Engineer: The target is a type II toxin-antitoxin system VapC family toxin from Oligoflexus: MIVDTNVLSSVFNKNIERQAIARDFLSRLGIIKTSVIVLYEIEYGLVRSGSMKSLASFKILAQRSVRAYPVDEEIALLAANMRAEQEAIGQTLHIEDLLIGATAKALGVPVATANEKDFAPWQIEIVNPFKDVAGKAKK

The starting antibody Fv, numbered sequentially along each chain, is: VH: DVHLQESGPGLVKPSQSLSLTCYVTGYSITSGRYLTWIRQFPGNKLEWMGYILLDGDTYYNPSLKNRISITRDTSKNQFFLKLNSVTAEDTASYYCAAPSARYYGALAYWGQGTTLTVSS VL: QIVLTQSPAIMSASPGEKVTLTCSASSTDEFLKIYWYQQKPGSSPKLWIYSTSFLASGVPARFSGSGSGTSYSLTISSLEAEDGASYFCHQVLFGHETFGGGTKLEIK

In silico complex, binder last:
Amino acid sequence: MIVDTNVLSSVFNKNIERQAIARDFLSRLGIIKTSVIVLYEIEYGLVRSGSMKSLASFKILAQRSVRAYPVDEEIALLAANMRAEQEAIGQTLHIEDLLIGATAKALGVPVATANEKDFAPWQIEIVNPFKDVAGKAKK
Amino acid sequence: DVHLQESGPGLVKPSQSLSLTCYVTGYSITSGRYLTWIRQFPGNKLEWMGYILLDGDTYYNPSLKNRISITRDTSKNQFFLKLNSVTAEDTASYYCAAPSARYYGALAYWGQGTTLTVSS
Amino acid sequence: QIVLTQSPAIMSASPGEKVTLTCSASSTDEFLKIYWYQQKPGSSPKLWIYSTSFLASGVPARFSGSGSGTSYSLTISSLEAEDGASYFCHQVLFGHETFGGGTKLEIK
């Protein structure tokens, strides 16, 4: 699955319970698969806030346990088409979410995110680690 | 009302494979984050065997890596353990387990366990 | 790979006593969190404490979890007879899982 910024960045969340959820979820993944866009967003946020200890910790985590997928031509074109489709129905998605969603679509894998609405247009499976998702086997 | 139940042969001969099924009700295995097999030896020691993620990726205990396979059938809401080339050291109670979102990847739901004996 | 050590294997205490069970990790990691399971004879393990310090649903408030680095504990502030069980610590770290050897808590 492709891990969104708001899940991966939650390893530094000030809320201890959300931090624990994110760390527990990510520790189960073995290798954290994500987009280079996610790495960009986390680096920017930590640098901007002056969070130098968290930045050092993030760099260690990324080297050890993260595989970041680049934005190639296929992903860029998928994102461009989705943007145009959404604008035609009056919806605006951020370019970062479009590129992350396109990455998951191209790989045929779920997205892990705290904001499910941002990825709903892709019609891919969405995992929200912060939501109670205990499934029901009702017929 | 989540329920997990292991099913298997009870007795397996050395060098053969053991195969277990976990039957799951009240919980969709496609909505879980991982599905896990654990065994408990005589003397009560617990050993994690492996788990399978929602996207089908598997992670195995390195001591079992070349002998173990975990698979699932989402249409039947079941998941499976296969352990090849068994010896007497594989005699244990075998549990399947699953998380809930409330318990952050911890093993919230456990089956009753099934005992497998490896004997000639 | 992180090895979890629980010692002693058997501990005895009387009702009303404060009891502390320990779990030592062979190394530390920023992401290391300890889970605790209670198991009574003839039953499957039950999740008791998750992410080091959070009580599972239905666990009495007399239980607490704490720790950091290589040293973790489960504490019972005032022991009750129903607390007699085996307690196992557990960790998961990026596709690697281990259990401690367990401590059997016997009520005097």
């Amino acid at each position: 699955m492709i891990v969104d910024t708001n899940v991966l960045s939650s390893v530094f969340n000030k809320n201890i319970e959300r931090q624990a959820i994110a760390r527990d979820f990510l520790s189960r993944l073995g290798i954290i698969k994500t987009s280079v866009i996610v790495l960009y967003e986390i680096e920017y946020g930590l640098v901007r806030s002056g969070s130098m200890k968290s930045l050092a910790s993030f760099k260690i985590l990324a080297q050890r346990s993260v595989r970041a997928y680049p934005v190639d031509e296929e992903i860029a074109l998928l994102a461009a088409n989705m943007r145009a489709e959404q604008e035609a129905i009056g919806q605006t998605l951020h370019i970062e979410d479009l590129l992350i969603g396109a990455t998951a679509k191209a790989l045929g894998v779920p997205v892990a995110t705290a904001n499910e609405k941002d990825f709903a247009p892709w019609q891919i499976e969405i995992v929200n680690p912060f939501k109670d998702v205990a499934g029901k086997a009702k017929k | 009302d989540v329920h997990l139940q292991e099913s298997g042969p009870g007795l397996v001969k050395p060098s053969q494979s053991l195969s277990l099924t976990c039957y799951v009700t009240g919980y969709s295995i496609t909505s879980g984050r991982y599905l896990t097999w654990i065994r408990q030896f005589p003397g009560n020691k617990l050993e994690w065997m492996g788990y399978i993620l929602l996207d089908g990726d598997t992670y195995y205990n390195p001591s079992l890596k070349n002998r173990i396979s975990i698979t699932r059938d989402t249409s039947k809401n079941q998941f499976f353990l296969k352990l090849n080339s068994v010896t007497a050291e594989d005699t244990a109670s075998y549990y399947c387990a699953a998380p809930s979102a409330r318990y952050y990847g911890a093993l919230a739901y456990w089956g009753q366990g099934t005992t497998l004996t490896v004997s000639s | 790979q992180i090895v979890l050590t629980q010692s002693p294997a058997i501990m005895s205490a009387s009702p009303g006593e404060k009891v502390t069970l320990t779990c030592s990790a062979s190394s530390t990691d920023e992401f290391l969190k300890i889970y605790w399971y209670q198991q009574k004879p003839g039953s499957s393990p039950k999740l008791w404490i998750y992410s080091t310090s959070f009580l599972a649903s239905g666990v009495p408030a007399r239980f607490s979890g704490s720790g950091s680095g290589t040293s973790y504990s489960l504490t019972i502030s005032s022991l009750e007879a129903e607390d007699g069980a085996s307690y196992f610590c557990h960790q998961v770290l990026f596709g690697h899982e281990t259990f401690g050897g367990g401590t059997k808590l016997e009520i005097k």

Analyst: None of these binders has been made or tested, so structures and binding effects alike are predictions.

Engineer: What happens with VH Y34->F, VL F31->L and VL V92->A together?

Analyst: VH Y34 hydrogen-bonds to target R28, VL V92 rests against that same arginine, and VL F31 lies against target V11, R23 and L61. The mutant is predicted to weaken binding greatly. No reliable pose emerges, so there are no new contacts to interpret and no single swap to blame.

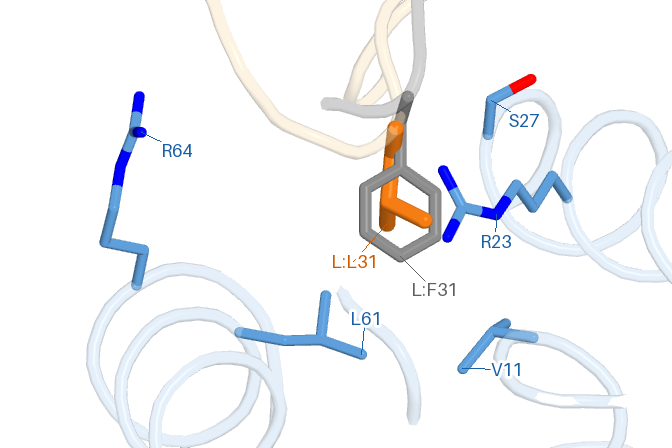
VL F31->L near target V11, R23, S27, L61 and R64, with the old side chain gray, the new one orange and target residues blue. Throughout, dashed lines are the polar contacts of just the one model drawn; the discussion ignores those that don't recur across predictions.

Engineer: And VH L54->I?

Analyst: That CDR-H2 leucine only grazes target P110, E125 and V127. Predicted binding is essentially unchanged. Isoleucine settles against E125, a small adjustment at what seems a peripheral site. The starting design remains the baseline.

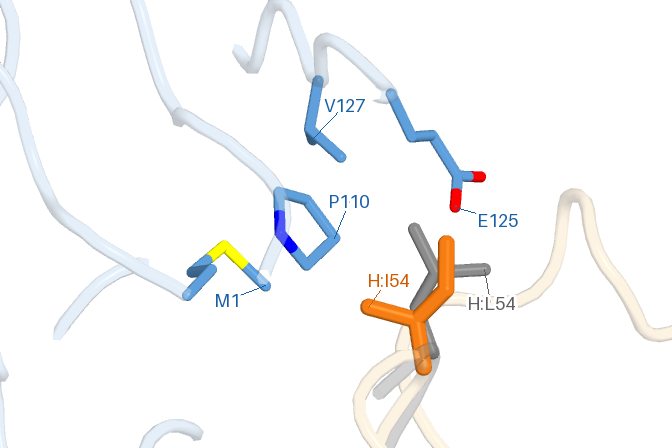
VH L54->I beside target M1, P110, E125 and V127.

Engineer: What about VH R33->K, VH Y51->R and VL Y35->W?

Analyst: VH R33 leans on target F25 and V127, VH Y51 hydrogen-bonds to the backbone of target R28, and VL Y35 to target D24. Together the swaps are predicted to weaken binding. The new arginine keeps the backbone bond, but lysine loses F25, and tryptophan touches D24 without bonding to it. Either loss could contribute.

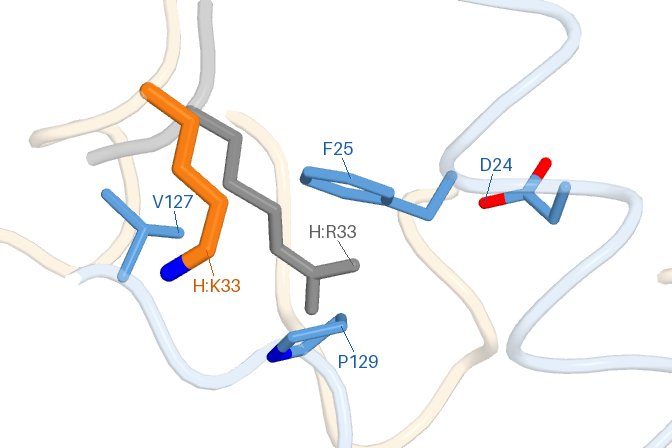
VH R33->K with target D24, F25, V127 and P129.

Engineer: How do VL E30->I, F31->L and F94->N fare?

Analyst: VL E30 forms a salt bridge with target R23 and a hydrogen bond with S57. VL F31 touches target V11, R23 and L61, while VL F94 spreads over target L26, S27, G30, I32, L61, R64 and S65. This combination is predicted to strengthen binding greatly, and it becomes the baseline.

The pose shifts. Isoleucine meets target F12 and L61, leucine adds L26 and S27 to the old ring's partners, and asparagine hydrogen-bonds to S65 while keeping the backbone bond to S27. Aliphatic side chains plausibly suit this hydrophobic patch, with a small polar one beside it, though the credit belongs to the set.

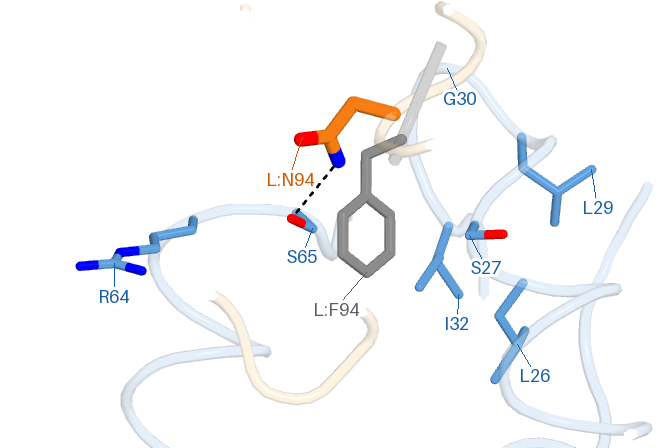
VL F94->N among target L26, S27, L29, G30, I32, R64 and S65.

Engineer: From that baseline, what does VL V92->S do?

Analyst: The valine, in CDR-L3, sits against target S27 and R28. A large loss of binding is predicted. Serine hydrogen-bonds to S27 and still touches R28, but VL K33 loses its own bond to S27. Valine's branched, nonpolar bulk probably matters more here than an added polar contact, which must be paid for by shedding water.

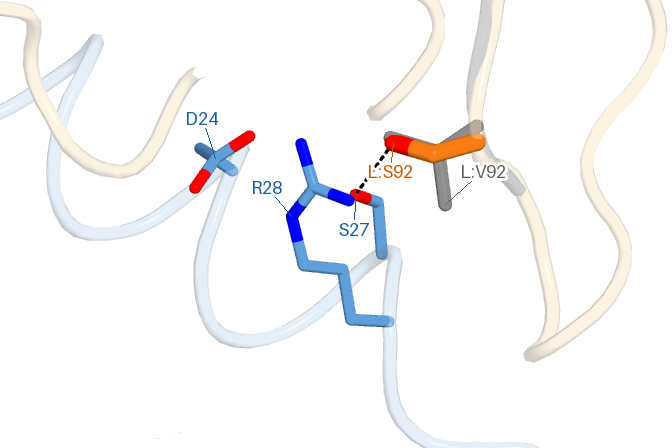
VL V92->S next to target D24, S27 and R28.

Engineer: And VL N94->H?

Analyst: The asparagine bonds to target S65 and, backbone to backbone, to S27. Histidine is predicted to weaken binding sharply. It keeps both bonds, so its own contacts don't explain the drop. Elsewhere VH Y34 loses its bond to target R28, and VL K33 leaves target D24 and S27 for the like-charged R23. The ring may be unsettling the wider fit.

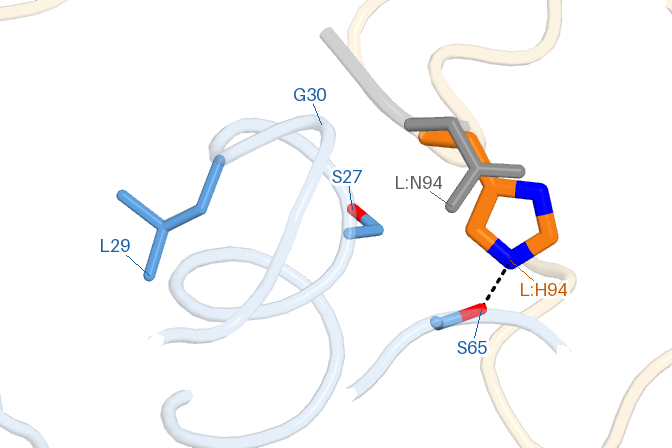
VL N94->H with target S27, L29, G30 and S65.

Engineer: Suppose we combine VH Y59->H, VH A101->P and VL I30->E.

Analyst: VH Y59 covers target L29 and G30 and bonds to the G30 backbone. VH A101 touches target V133 and A134, and VL I30 touches target F12 and L61. Predicted binding weakens. Histidine and proline scarcely reach the target, and glutamate regains the S57 bond but gives up the hydrophobic contacts. The cost may be shared among them.

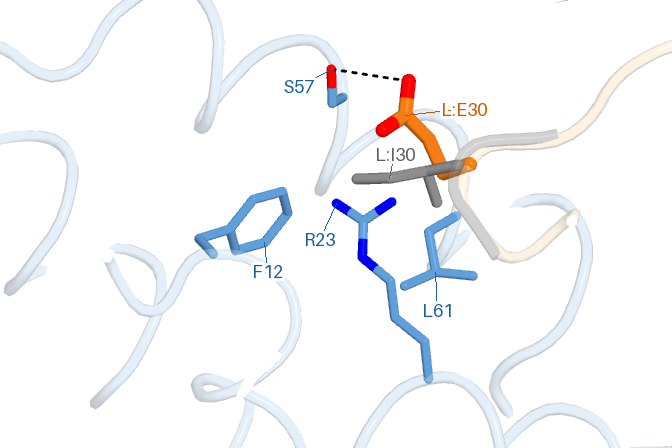
VL I30->E near target F12, R23, S57 and L61.

Engineer: What about VH Y34->E alone?

Analyst: This CDR-H1 tyrosine lies along target R28 and hydrogen-bonds to it. The swap is predicted to weaken binding, even though glutamate forms a salt bridge with R28. Charge pairing apparently cannot replace an aromatic ring and hydroxyl acting together on the arginine.

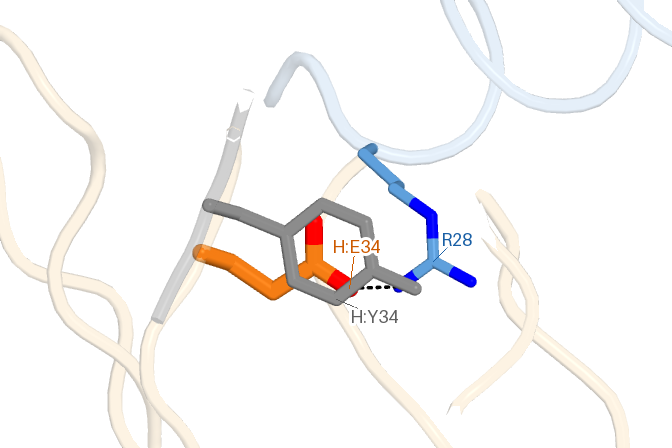
VH Y34->E beside target R28.

Engineer: And VH Y34->W with VH Y51->H and VL L93->V?

Analyst: Both tyrosines touch and bond to target R28, while VL L93 only brushes target S27. The prediction is weaker binding. Tryptophan contacts F25 and R28 without the hydrogen bond, histidine hardly reaches R28, and valine stays marginal. A looser hold on R28 is the likely cause.

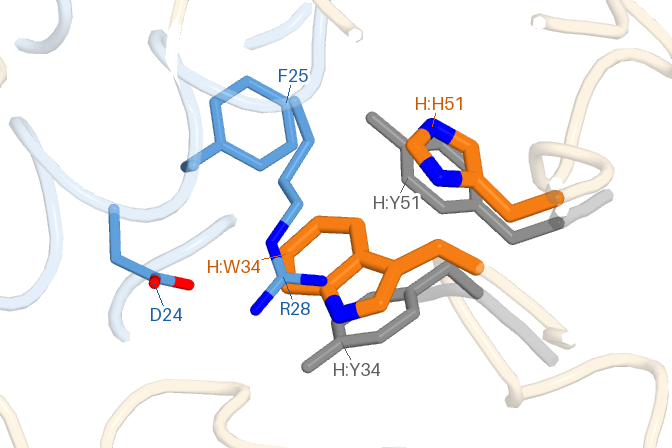
VH Y34->W and Y51->H around target D24, F25 and R28.

Engineer: What comes of VH R33->E, L53->P and G105->S?

Analyst: In the baseline, VH R33 forms a salt bridge with target D24 and touches F25 and D132. VH L53 skims target R28 and L29, and VH G105 skims target D24, R28 and V133. Binding is predicted to stay about level, so the baseline stands. Glutamate pairs with target K136, proline makes no lasting contact, and serine bonds to D24 and R28, while VH Y34 loses its R28 bond. Gains and losses may cancel.

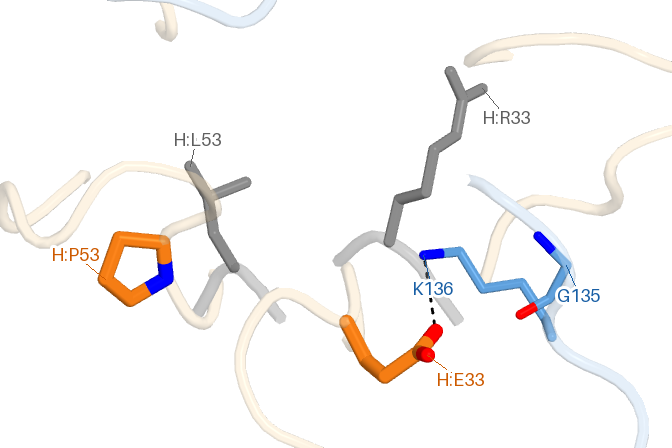
VH R33->E and L53->P with target G135 and K136, the old binder laid onto the new pose.

Engineer: Next, VH A101->K, VH G105->F and VL V92->S?

Analyst: VH A101 touches target V133 and A134, VH G105 makes only glancing contact, and VL V92 rests on target S27 and R28. This mutant is predicted to bind far more weakly. Lysine reaches D132, phenylalanine lies against D24, F25 and P129, and serine bonds to R28. The serine swap was costly alone and may account for much of this.

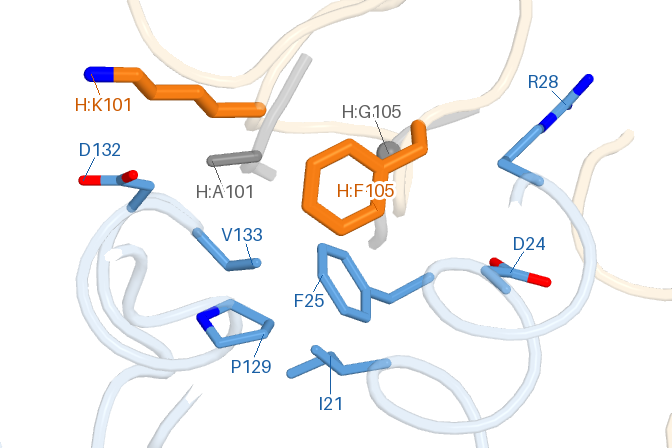
VH G105->F and A101->K among target I21, D24, F25, R28, P129, D132 and V133.

Engineer: How about VH R33->Y, VL I30->Y and VL N94->K?

Analyst: These replace the salt bridge to target D24, the aliphatic contact with target F12 and L61, and the side-chain bond to target S65. Predicted binding falls steeply. The complex has no trustworthy pose, so the contacts offer no explanation.

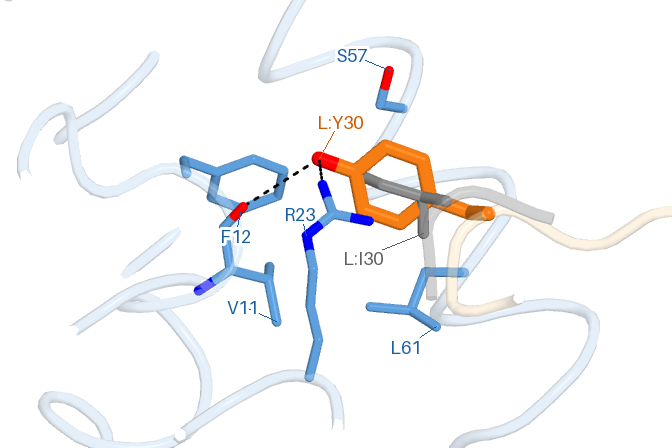
VL I30->Y with target V11, F12, R23, S57 and L61.

Engineer: And VH A101->R, VL K33->R and VL N94->S?

Analyst: VH A101 touches target V133 and A134, VL K33 touches target D24 and bonds to S27, and VL N94 bonds to target S27 and S65. The set is predicted to weaken binding. The pose moves, and VH R101 gains a salt bridge with target D132. However, VL R33 sits against the like-charged target R23, serine loses S65, and VH Y34 loses its R28 bond. Those changes probably outweigh the new bridge.

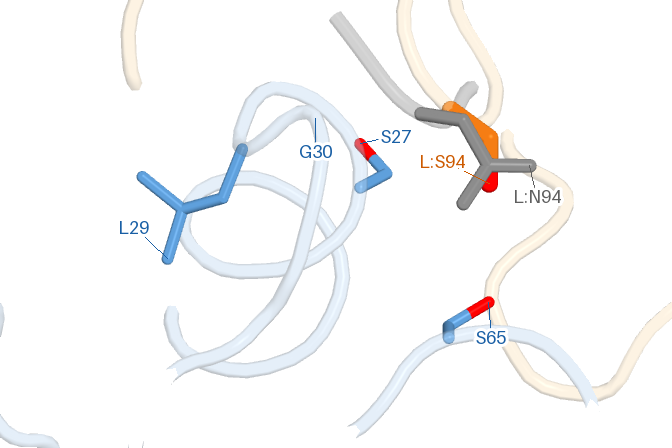
VL N94->S near target S27, L29, G30 and S65.

Engineer: What do VH A101->L, VH Y104->H and VL I30->R give?

Analyst: VH A101 meets target V133 and A134, VH Y104 lies across target E17, A20, I21 and V133, and VL I30 meets target F12 and L61. Much weaker binding is predicted, with no dependable pose. An arginine at a hydrophobic patch beside target R23 could be unfavorable, but that is conjecture.

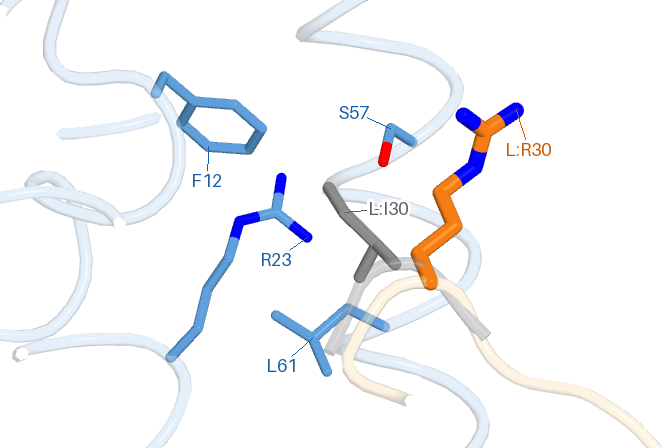
VL I30->R with target F12, R23, S57 and L61.

Engineer: What about VL K33->Q alone?

Analyst: The CDR-L1 lysine touches target D24 and hydrogen-bonds to S27. Glutamine is predicted to strengthen binding, and this mutant becomes the baseline. It bonds to the backbone of target A20 and rests against A20 and R23. A neutral amide likely suits this spot because it can hydrogen-bond without bringing positive charge near R23, as lysine and arginine can.

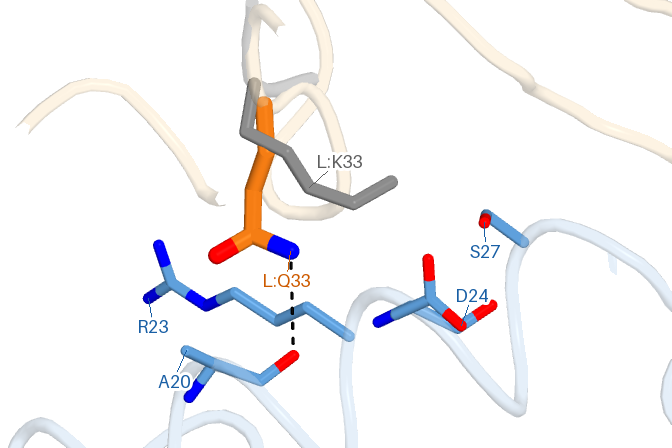
VL K33->Q among target A20, R23, D24 and S27.

Engineer: Then VH D55->N, VH Y104->S and VL L31->G?

Analyst: VH D55 hardly touches target M1. VH Y104 bonds to target E17 and covers A20, I21 and V133, and VL L31 nestles among target V11, R23, L26, S27 and L61. The swaps are predicted to weaken binding severely. Asparagine has no stable partner, serine keeps only I21, and glycine just grazes R23. Stripping away the tyrosine and leucine surfaces is the probable reason.

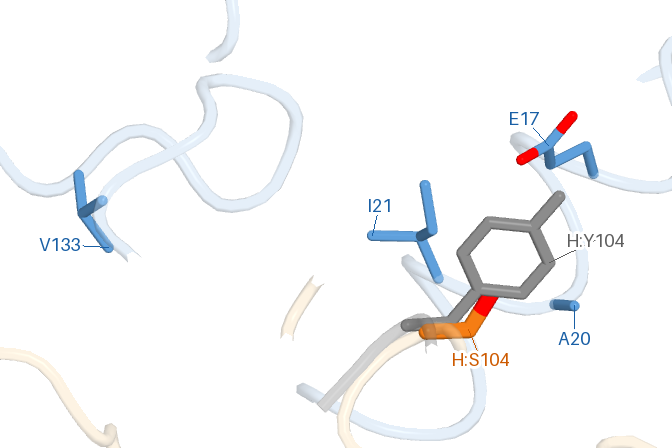
VH Y104->S with target E17, A20, I21 and V133.

Engineer: And VH D55->W?

Analyst: The aspartate has only that faint contact with target M1. No appreciable change in binding is predicted, and the baseline stays. Tryptophan spreads over target M1, F25, L29, P110 and V127, and the contacts don't explain why this brings no benefit.

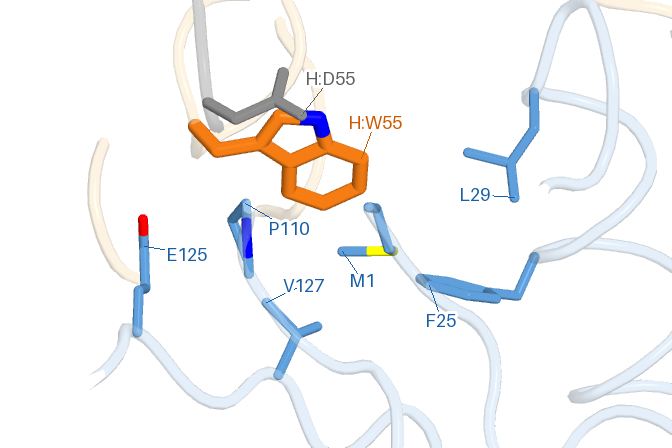
VH D55->W among target M1, F25, L29, P110, E125 and V127.

Engineer: Which design comes out best overall?

Analyst: The one carrying VL E30->I, F31->L, K33->Q and F94->N, with VH unchanged. It has a confidently modelled interface and is predicted to bind far more strongly than the start. Its sequence is: VH: DVHLQESGPGLVKPSQSLSLTCYVTGYSITSGRYLTWIRQFPGNKLEWMGYILLDGDTYYNPSLKNRISITRDTSKNQFFLKLNSVTAEDTASYYCAAPSARYYGALAYWGQGTTLTVSS VL: QIVLTQSPAIMSASPGEKVTLTCSASSTDILLQIYWYQQKPGSSPKLWIYSTSFLASGVPARFSGSGSGTSYSLTISSLEAEDGASYFCHQVLNGHETFGGGTKLEIK

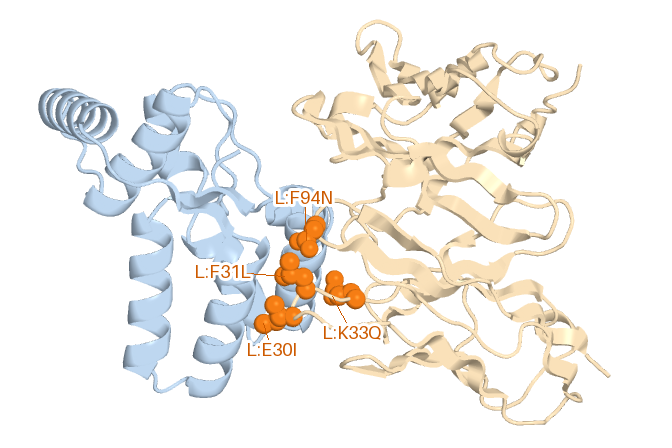
The whole final complex, with the target pale blue, the binder pale orange and side chains that differ from the start as orange spheres.

Engineer: So what does this target want from a binder?

Analyst: The predictions favor surrounding target R28 with tyrosines at VH 34 and 51, valine at VL 92 and glutamate at VL 97. They favor aliphatic side chains at VL 30 and 31 for the patch of target V11, F12, L26 and L61, and neutral amides at VL 33, beside target A20 and R23, and at VL 94, beside target S65. Tyrosines at VH 59 and 104 and VL 35 cover target L29 and G30, the E17 to I21 stretch, and D24, respectively, though they were only changed in combination.

The predictions argue against serine at VL 92, histidine at VL 94, glutamate at VH 34, positive charge near target R23, and shrinking VH Y104 and VL L31 together. The swaps at VH 54 and 55 make little difference. An added salt bridge or hydrogen bond is not expected to help when it costs a well-fitted nonpolar contact.